Biochemist: A tryptophan sits in a loop of this site, just beyond a strand carrying both a lysine and a glutamate. The target is a nitroreductase family deazaflavin-dependent oxidoreductase from Actinomycetota, and the design is a 77-residue minibinder.

Target: MSWLTPFTDVECCDIVTVGRKSGQPRKTELWFGVVGDTLILVSGTGHSDWRENLLANASVDVHIEGNVRSGTARLVTDADERRAFGDVMAAKYDWEGDPSIGLTRHAWCYEVPVVAISNWG

Starting binder: ASREEIERQIRIIEMTYQRLERVLRRSPEEVAATRFDAPPYPLYQPGMTPEEYKAALIEAIIRRLIELIEKLIRLLQ

Predicted complex (target, then binder):
């Protein structure tokens, strides 16, 4: 049983990344999905310093409901995996996107880059 | 509307309410030090105190919650 299982229906987590330019910790609140022992992150703004930080340093602390665990981030590149993670996000969140930045629900669910976090410490 | 649609909408409302409770427990300083990439989020404006930013975030979440409840009402009609 993953430590994530009790938090499947929690709306947001916080992540702490290492700022790629500053080296300083950066805390960001995000929507997230859970698939087994994997936490899934997708940017709601379409542009995200936290994603760039994780591409530069894959170590990440995740805070959910007072629990803190360290994990390792990866960019999701497999098309079938990306689609499956999109289905999880689409099922969990009722959001039509953000027209002010041209971001549709479909693009958010299936086209915005997804980061997966696993290998918990 | 199907039972599954109604139950899903209720879960979304519950999640959003839980987020509101969590924000209420955070100090204004903790909220102001956090970056937000989860809708809804207010834009930080110059001169805004941590207390003002926390209040704006609470208001935005409450407005979202109202929208979600209105949708549930429509699904029940």

Structural biologist: Every structure and binding effect I describe is computed, not measured.

Biochemist: The first round is D37Y. In the binder's loop, D37 hydrogen-bonds to target S43, T45 and W50, and to the backbone of E29, G44 and T45. Does tyrosine improve predicted binding?

Structural biologist: No, it makes predicted binding worse. The ring lies against target T28, L30 and W50, but those hydrogen bonds are gone. A small carboxylate probably suits this cluster of donors better than a bulky aromatic. The parent sequence, our best so far, stays.

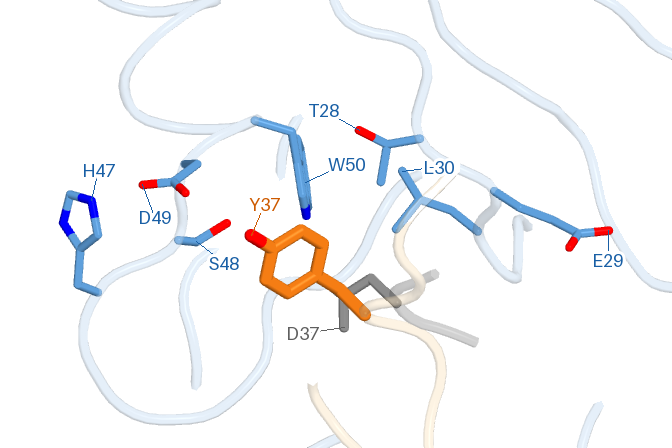
D37Y near target T28, L30 and W50, with the old side chain gray, the new one orange and target residues blue. Here and below, any dashes link polar atoms that lie close in one sampled model; the text counts only contacts that most of the models share.

Biochemist: On the binder's first helix, R19 forms salt bridges with target E11 and E29 and touches C12. Does R19V impair binding?

Structural biologist: Yes, modelled binding is impaired. Valine only grazes target C12 and E29. This acidic patch seems to prefer a polar partner, and valine offers neither charge nor a side-chain hydrogen bond.

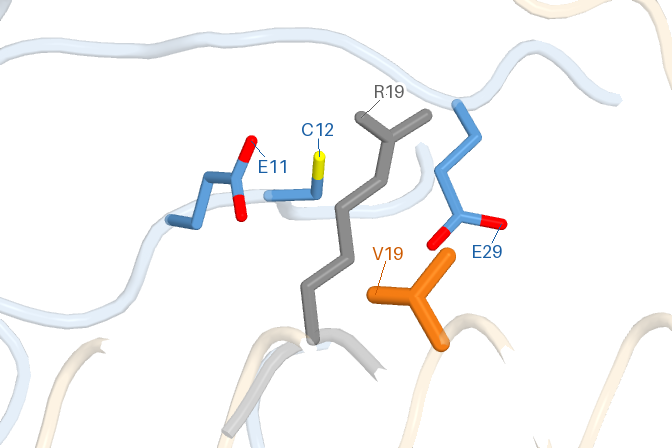
R19V beside target E11, C12 and E29.

Biochemist: Binder M15, a turn away, nestles against target D9, E11 and K92. Is it true that M15V would leave binding unaffected?

Structural biologist: No, predicted binding drops sharply. The binder can't be placed reliably, so there are no new contacts to read. Perhaps the short, branched valine lacks methionine's reach, and it is also less comfortable in a helix.

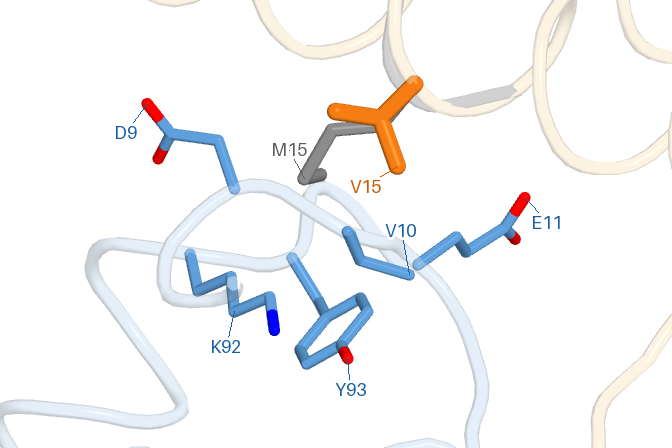
M15V laid onto the earlier design's pose, with target D9, E11 and K92.

Biochemist: Binder R8 hydrogen-bonds to the backbone of target A90, A91 and Y93. Binder R26 pairs with target D14 and E29, and binder K71 with target D94. Is R8M/R26M/K71M tolerated without loss of affinity?

Structural biologist: No, computed affinity falls. M8 just brushes target A91, M71 hardly reaches D94, and M26 has no lasting partner. Losing the polar bonds is the likely cost, though this round can't apportion it among the changes.

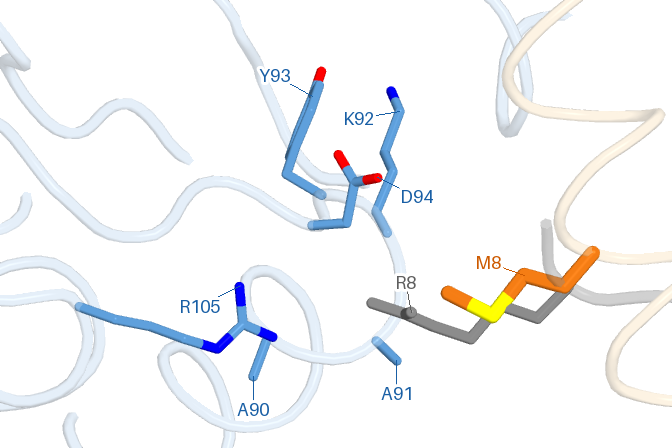
R8M with target A90, A91, Y93 and R105.

Biochemist: In the first helix, binder R22 forms a salt bridge with target D14. Give me a call on R22K: keep, cut, or indifferent?

Structural biologist: Indifferent; predicted binding is flat. Lysine pairs with target D14 and E29, so it apparently does much the same job. The parent sequence is still the starting one.

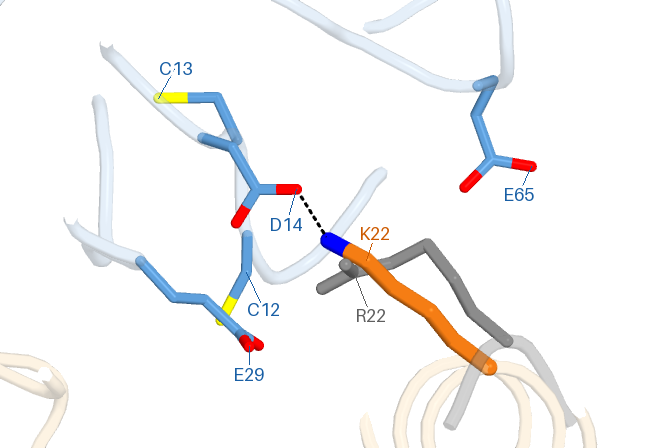
R22K near target D14, E29 and E65.

Biochemist: Binder I12, on the same helix, rests against target D94. Does I12Q improve binding?

Structural biologist: Yes, in the prediction, and it enters the parent sequence. Glutamine contacts target Y93 and D94 and hydrogen-bonds to the D94 backbone. An amide can satisfy an exposed backbone group where a hydrocarbon cannot, which plausibly explains the gain. Elsewhere, binder R35 picks up a salt bridge with target D49.

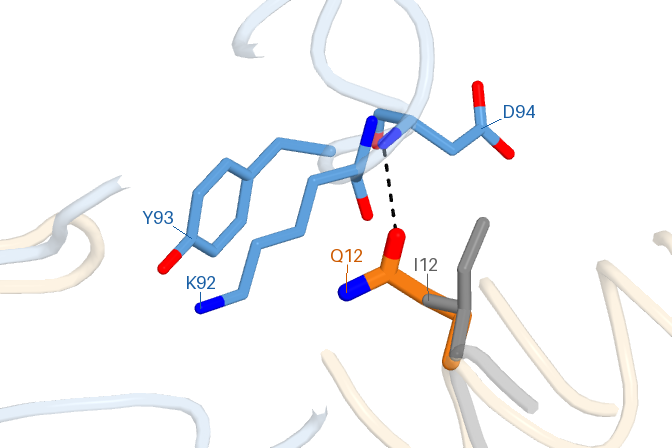
I12Q beside target K92, Y93 and D94.

Biochemist: In the binder's loop, D37 holds its hydrogen-bond network, A38 touches target L30 and W31, and P39 meets W31, G44 and W95. Does D37I/A38G/P39A impair binding?

Structural biologist: Yes, predicted binding is badly impaired. I37 and A39 make no stable contact, G38 only skims target S43 and G44, and binder R35 loses its backbone bonds to target K27 and E29. The loop appears to come unseated, though I can't blame one change alone.

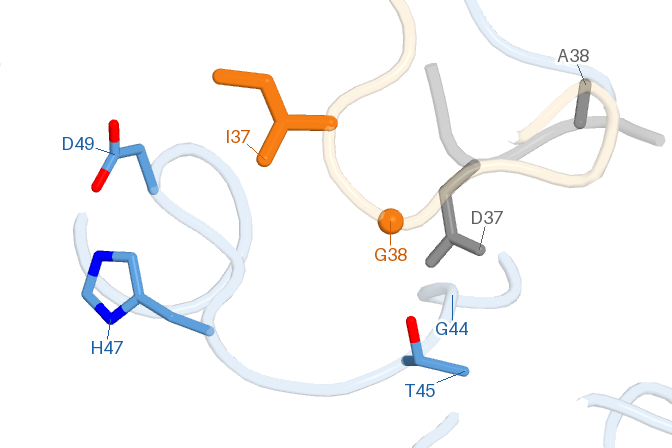
D37I and A38G near target G44, T45, H47 and D49, with the old binder laid onto the new pose.

Biochemist: Next door, binder F36 leans on target E29. Would F36N leave binding unaffected?

Structural biologist: No, modelled binding rises, and F36N is carried forward. Asparagine makes only glancing contact with target E29 and T45. Binder T34 now touches E29, while binder R26 loses its salt bridge there. The contacts don't really explain the gain; possibly a small polar group suits a carboxylate's surroundings better than a phenyl ring.

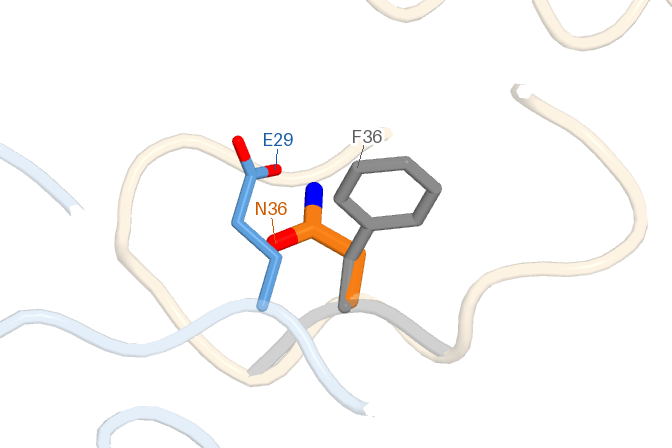
F36N beside target E29.

Biochemist: P40, further along the binder's loop, has no regular target partner. Is P40A tolerated without loss of affinity?

Structural biologist: No, predicted affinity falls a long way. Alanine reaches target W31, but binder P39 loses its backbone hydrogen bond to that tryptophan, and binder Y41 lets go of target T45 and D98. In this sequence, proline's rigidity may help position its neighbors.

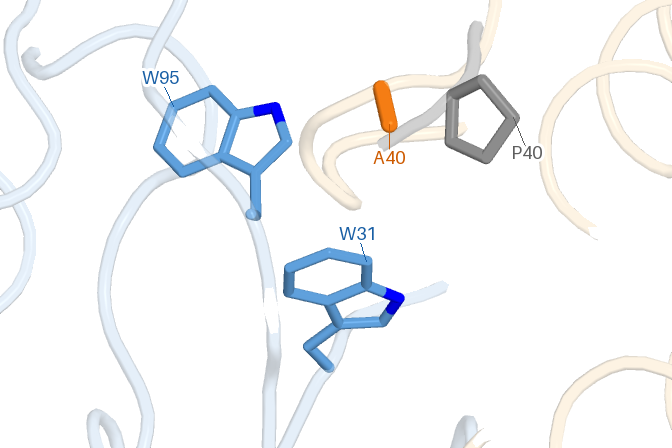
P40A with target W31 and W95.

Biochemist: Binder R35 pairs its backbone with target K27 and E29, touches T28 and has that salt bridge to D49. What's your call on R35Q: keep, cut, or indifferent?

Structural biologist: Indifferent; computed binding is flat, so the parent sequence stands. Glutamine gives up the salt bridge but retains the backbone bonds and the contact with target T28. That suggests the main chain matters most here.

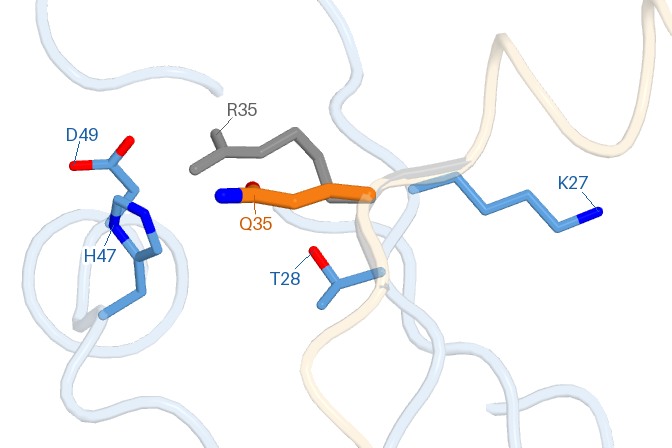
R35Q near target K27, T28 and D49.

Biochemist: Now R19N/R35Q/P40A. In the parent sequence, R19 bridges to target E11 and E29, R35 runs along the target strand, and P40 has no settled contact. Does the combination improve binding?

Structural biologist: Yes, predicted binding improves, and all three join the parent sequence. N19 hydrogen-bonds to target E11, as valine could not. Q35 keeps the backbone pairing, A40 touches target W31, and binder R26 regains target E29. Since P40A alone is very harmful and R35Q neutral, R19N is a tempting explanation, but it isn't isolated. The changes may depend on one another, and the contacts don't show why A40 is now acceptable.

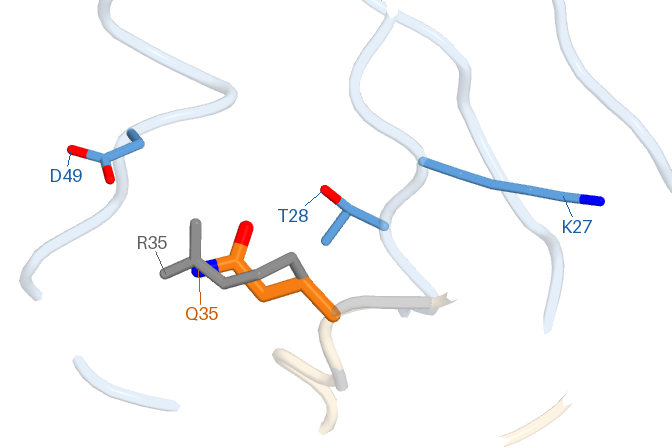
R35Q, from the combined change, with target K27, T28 and D49.

Biochemist: On the binder's third helix, K71 lies against target D94 and forms a salt bridge with it. Does K71L impair binding?

Structural biologist: Yes, severely in the prediction, with no trustworthy bound arrangement left. Leucine cannot answer the aspartate's charge, so the salt bridge is probably an anchor. That also fits the loss in the round containing K71M.

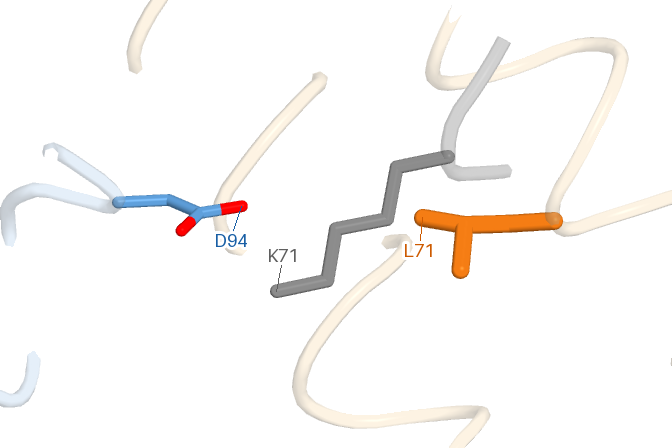
K71L laid onto the earlier design's pose, beside target D94.

Biochemist: Binder loop residue T34 sits against target K27, T28 and E29. Is it true that T34Q would leave binding unaffected?

Structural biologist: No, binding is expected to drop. Glutamine hydrogen-bonds to target D14 and E29 and still touches K27, but its close fit along the strand shrinks, and binder A38 loses target L30. The compact threonine may seat the loop better, despite the bonds glutamine adds.

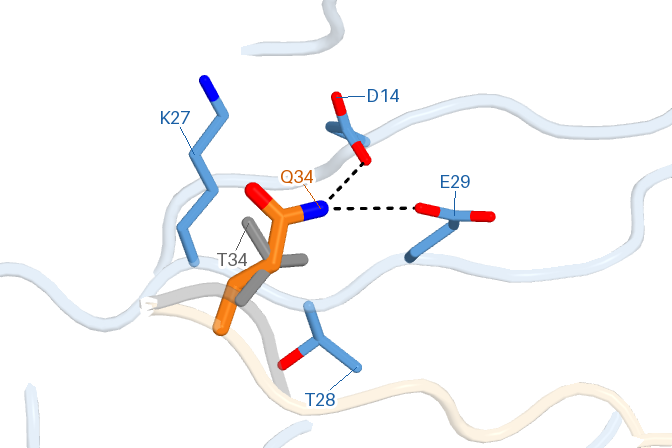
T34Q among target D14, K27, T28 and E29.

Biochemist: E21, on the binder's first helix, has no persistent contact with the target. Is E21L tolerated?

Structural biologist: Yes, with predicted affinity about unchanged. Leucine finds no partner either, presumably because the position lies outside the interface. The parent sequence keeps E21.

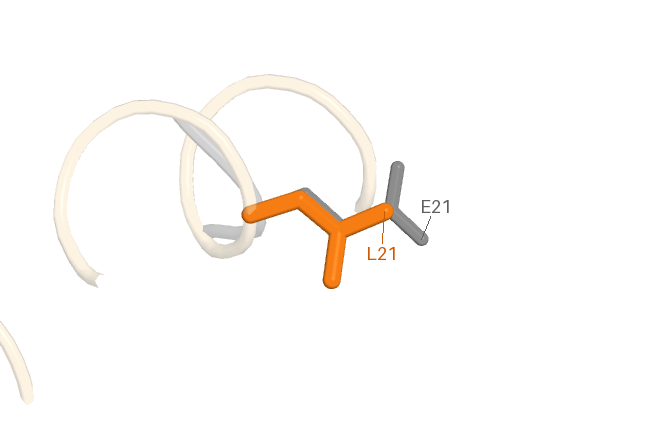
E21L, with no target residue close enough to be drawn.

Biochemist: Binder L68, on the third helix, touches target D94. Keep, cut, or indifferent on L68A?

Structural biologist: Indifferent; modelled binding is flat, and L68 stays. Alanine no longer reaches target D94, so that nonpolar contact seems to add little beside the charge pairing from binder K71.

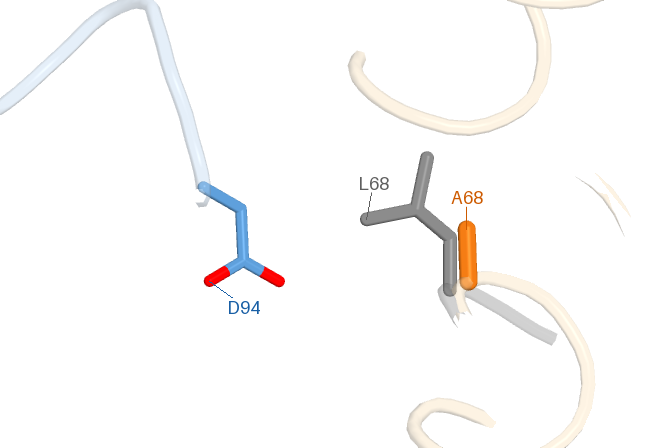
L68A near target D94.

Biochemist: Binder R8 currently touches target A91 and hydrogen-bonds to the backbone of A91 and Y93. Does R8F improve binding?

Structural biologist: No, it's predicted to be roughly neutral and isn't adopted. Phenylalanine settles against target K92 and D94. Either that offsets the lost hydrogen bonds, or they contribute little to begin with.

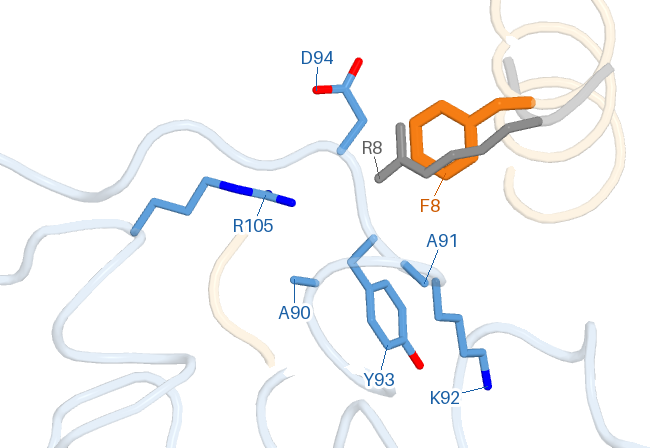
R8F with target A91, K92, Y93 and D94.

Biochemist: Binder Q35 holds target K27 and E29 through its backbone. Does Q35E impair binding?

Structural biologist: No; computed binding is left intact. Glutamate keeps those bonds, touches target T28 and adds a salt bridge to the target's own R26, with no clear benefit, so Q35 remains. Positive, neutral and negative side chains all serve here, again pointing to the backbone.

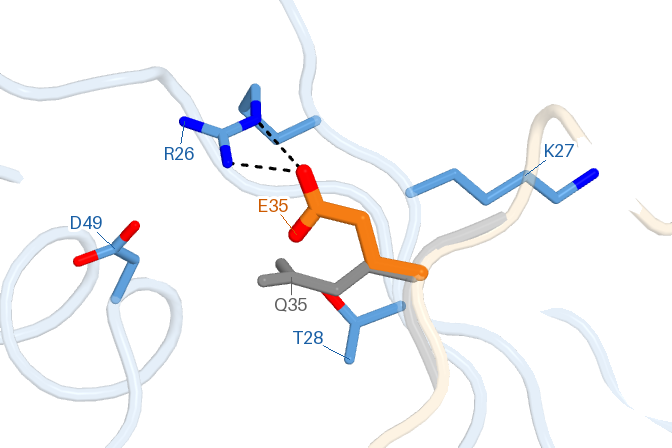
Q35E near target R26, K27 and T28.

Biochemist: Back to binder R8 and its bonds to the target backbone at A91 and Y93. Would reversing the charge with R8E leave binding unaffected?

Structural biologist: Yes, essentially unaffected in the prediction, and R8 stays. Glutamate scarcely meets target A91, so arginine's bonds look dispensable. By inference, the earlier triple methionine loss owes more to binder position 26 or 71, although the parent sequence differs.

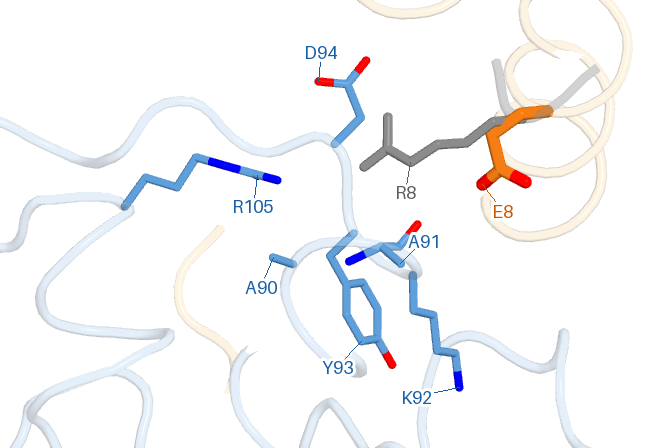
R8E with target A91, Y93 and R105.

Biochemist: Binder R22 now makes its salt bridge with target E29. Is R22N tolerated without loss of affinity?

Structural biologist: Yes, with computed affinity about the same, so the parent sequence holds. Asparagine hydrogen-bonds to target E65 instead. With several acids nearby, this position seems able to use different polar side chains.

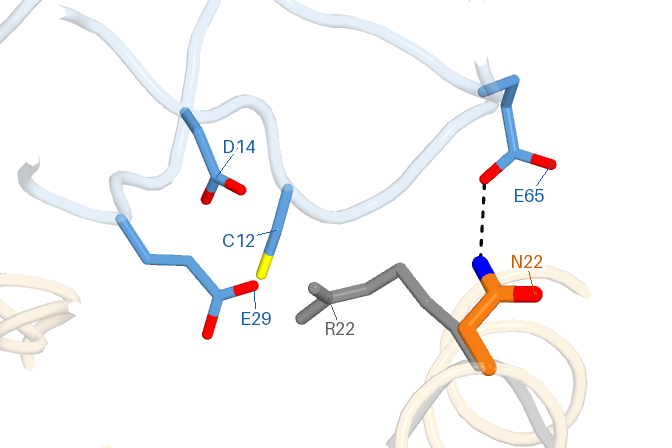
R22N near target D14, E29 and E65.

Biochemist: Which design comes out best overall?

Structural biologist: The one carrying I12Q/R19N/R35Q/F36N/P40A. It is predicted to bind far better than the start, and its interface is modelled with confidence.

Final binder: ASREEIERQIRQIEMTYQNLERVLRRSPEEVAATQNDAPAYPLYQPGMTPEEYKAALIEAIIRRLIELIEKLIRLLQ

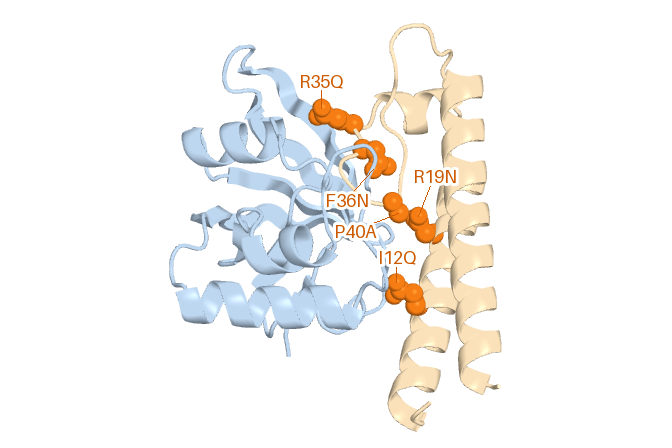
The whole final complex, with the target pale blue, the binder pale orange and side chains that differ from the start as orange spheres.

Biochemist: So what does this target want from a binder?

Structural biologist: The predictions favor a loop that pairs its backbone with the target strand at K27 and E29. Within that binder loop, they favor a compact threonine at 34, asparagine over phenylalanine at 36, and aspartate at 37 to bond with target S43, G44, T45 and W50. Binder A38 and P39 cover target L30, W31 and W95, though neither is changed alone.

On the binder's helices, they favor glutamine at 12 and lysine at 71 for target D94, a long methionine at 15, and a hydrogen-bond donor at 19 for target E11. Binder positions 8, 21, 22, 35 and 68 tolerate the single changes tried.

They argue against valine at 15 or 19, glutamine at 34, and hydrophobic replacements at 37 or 71. Alanine at 40 needs care, since it fares very badly alone and appears in an improved design only alongside R19N/R35Q.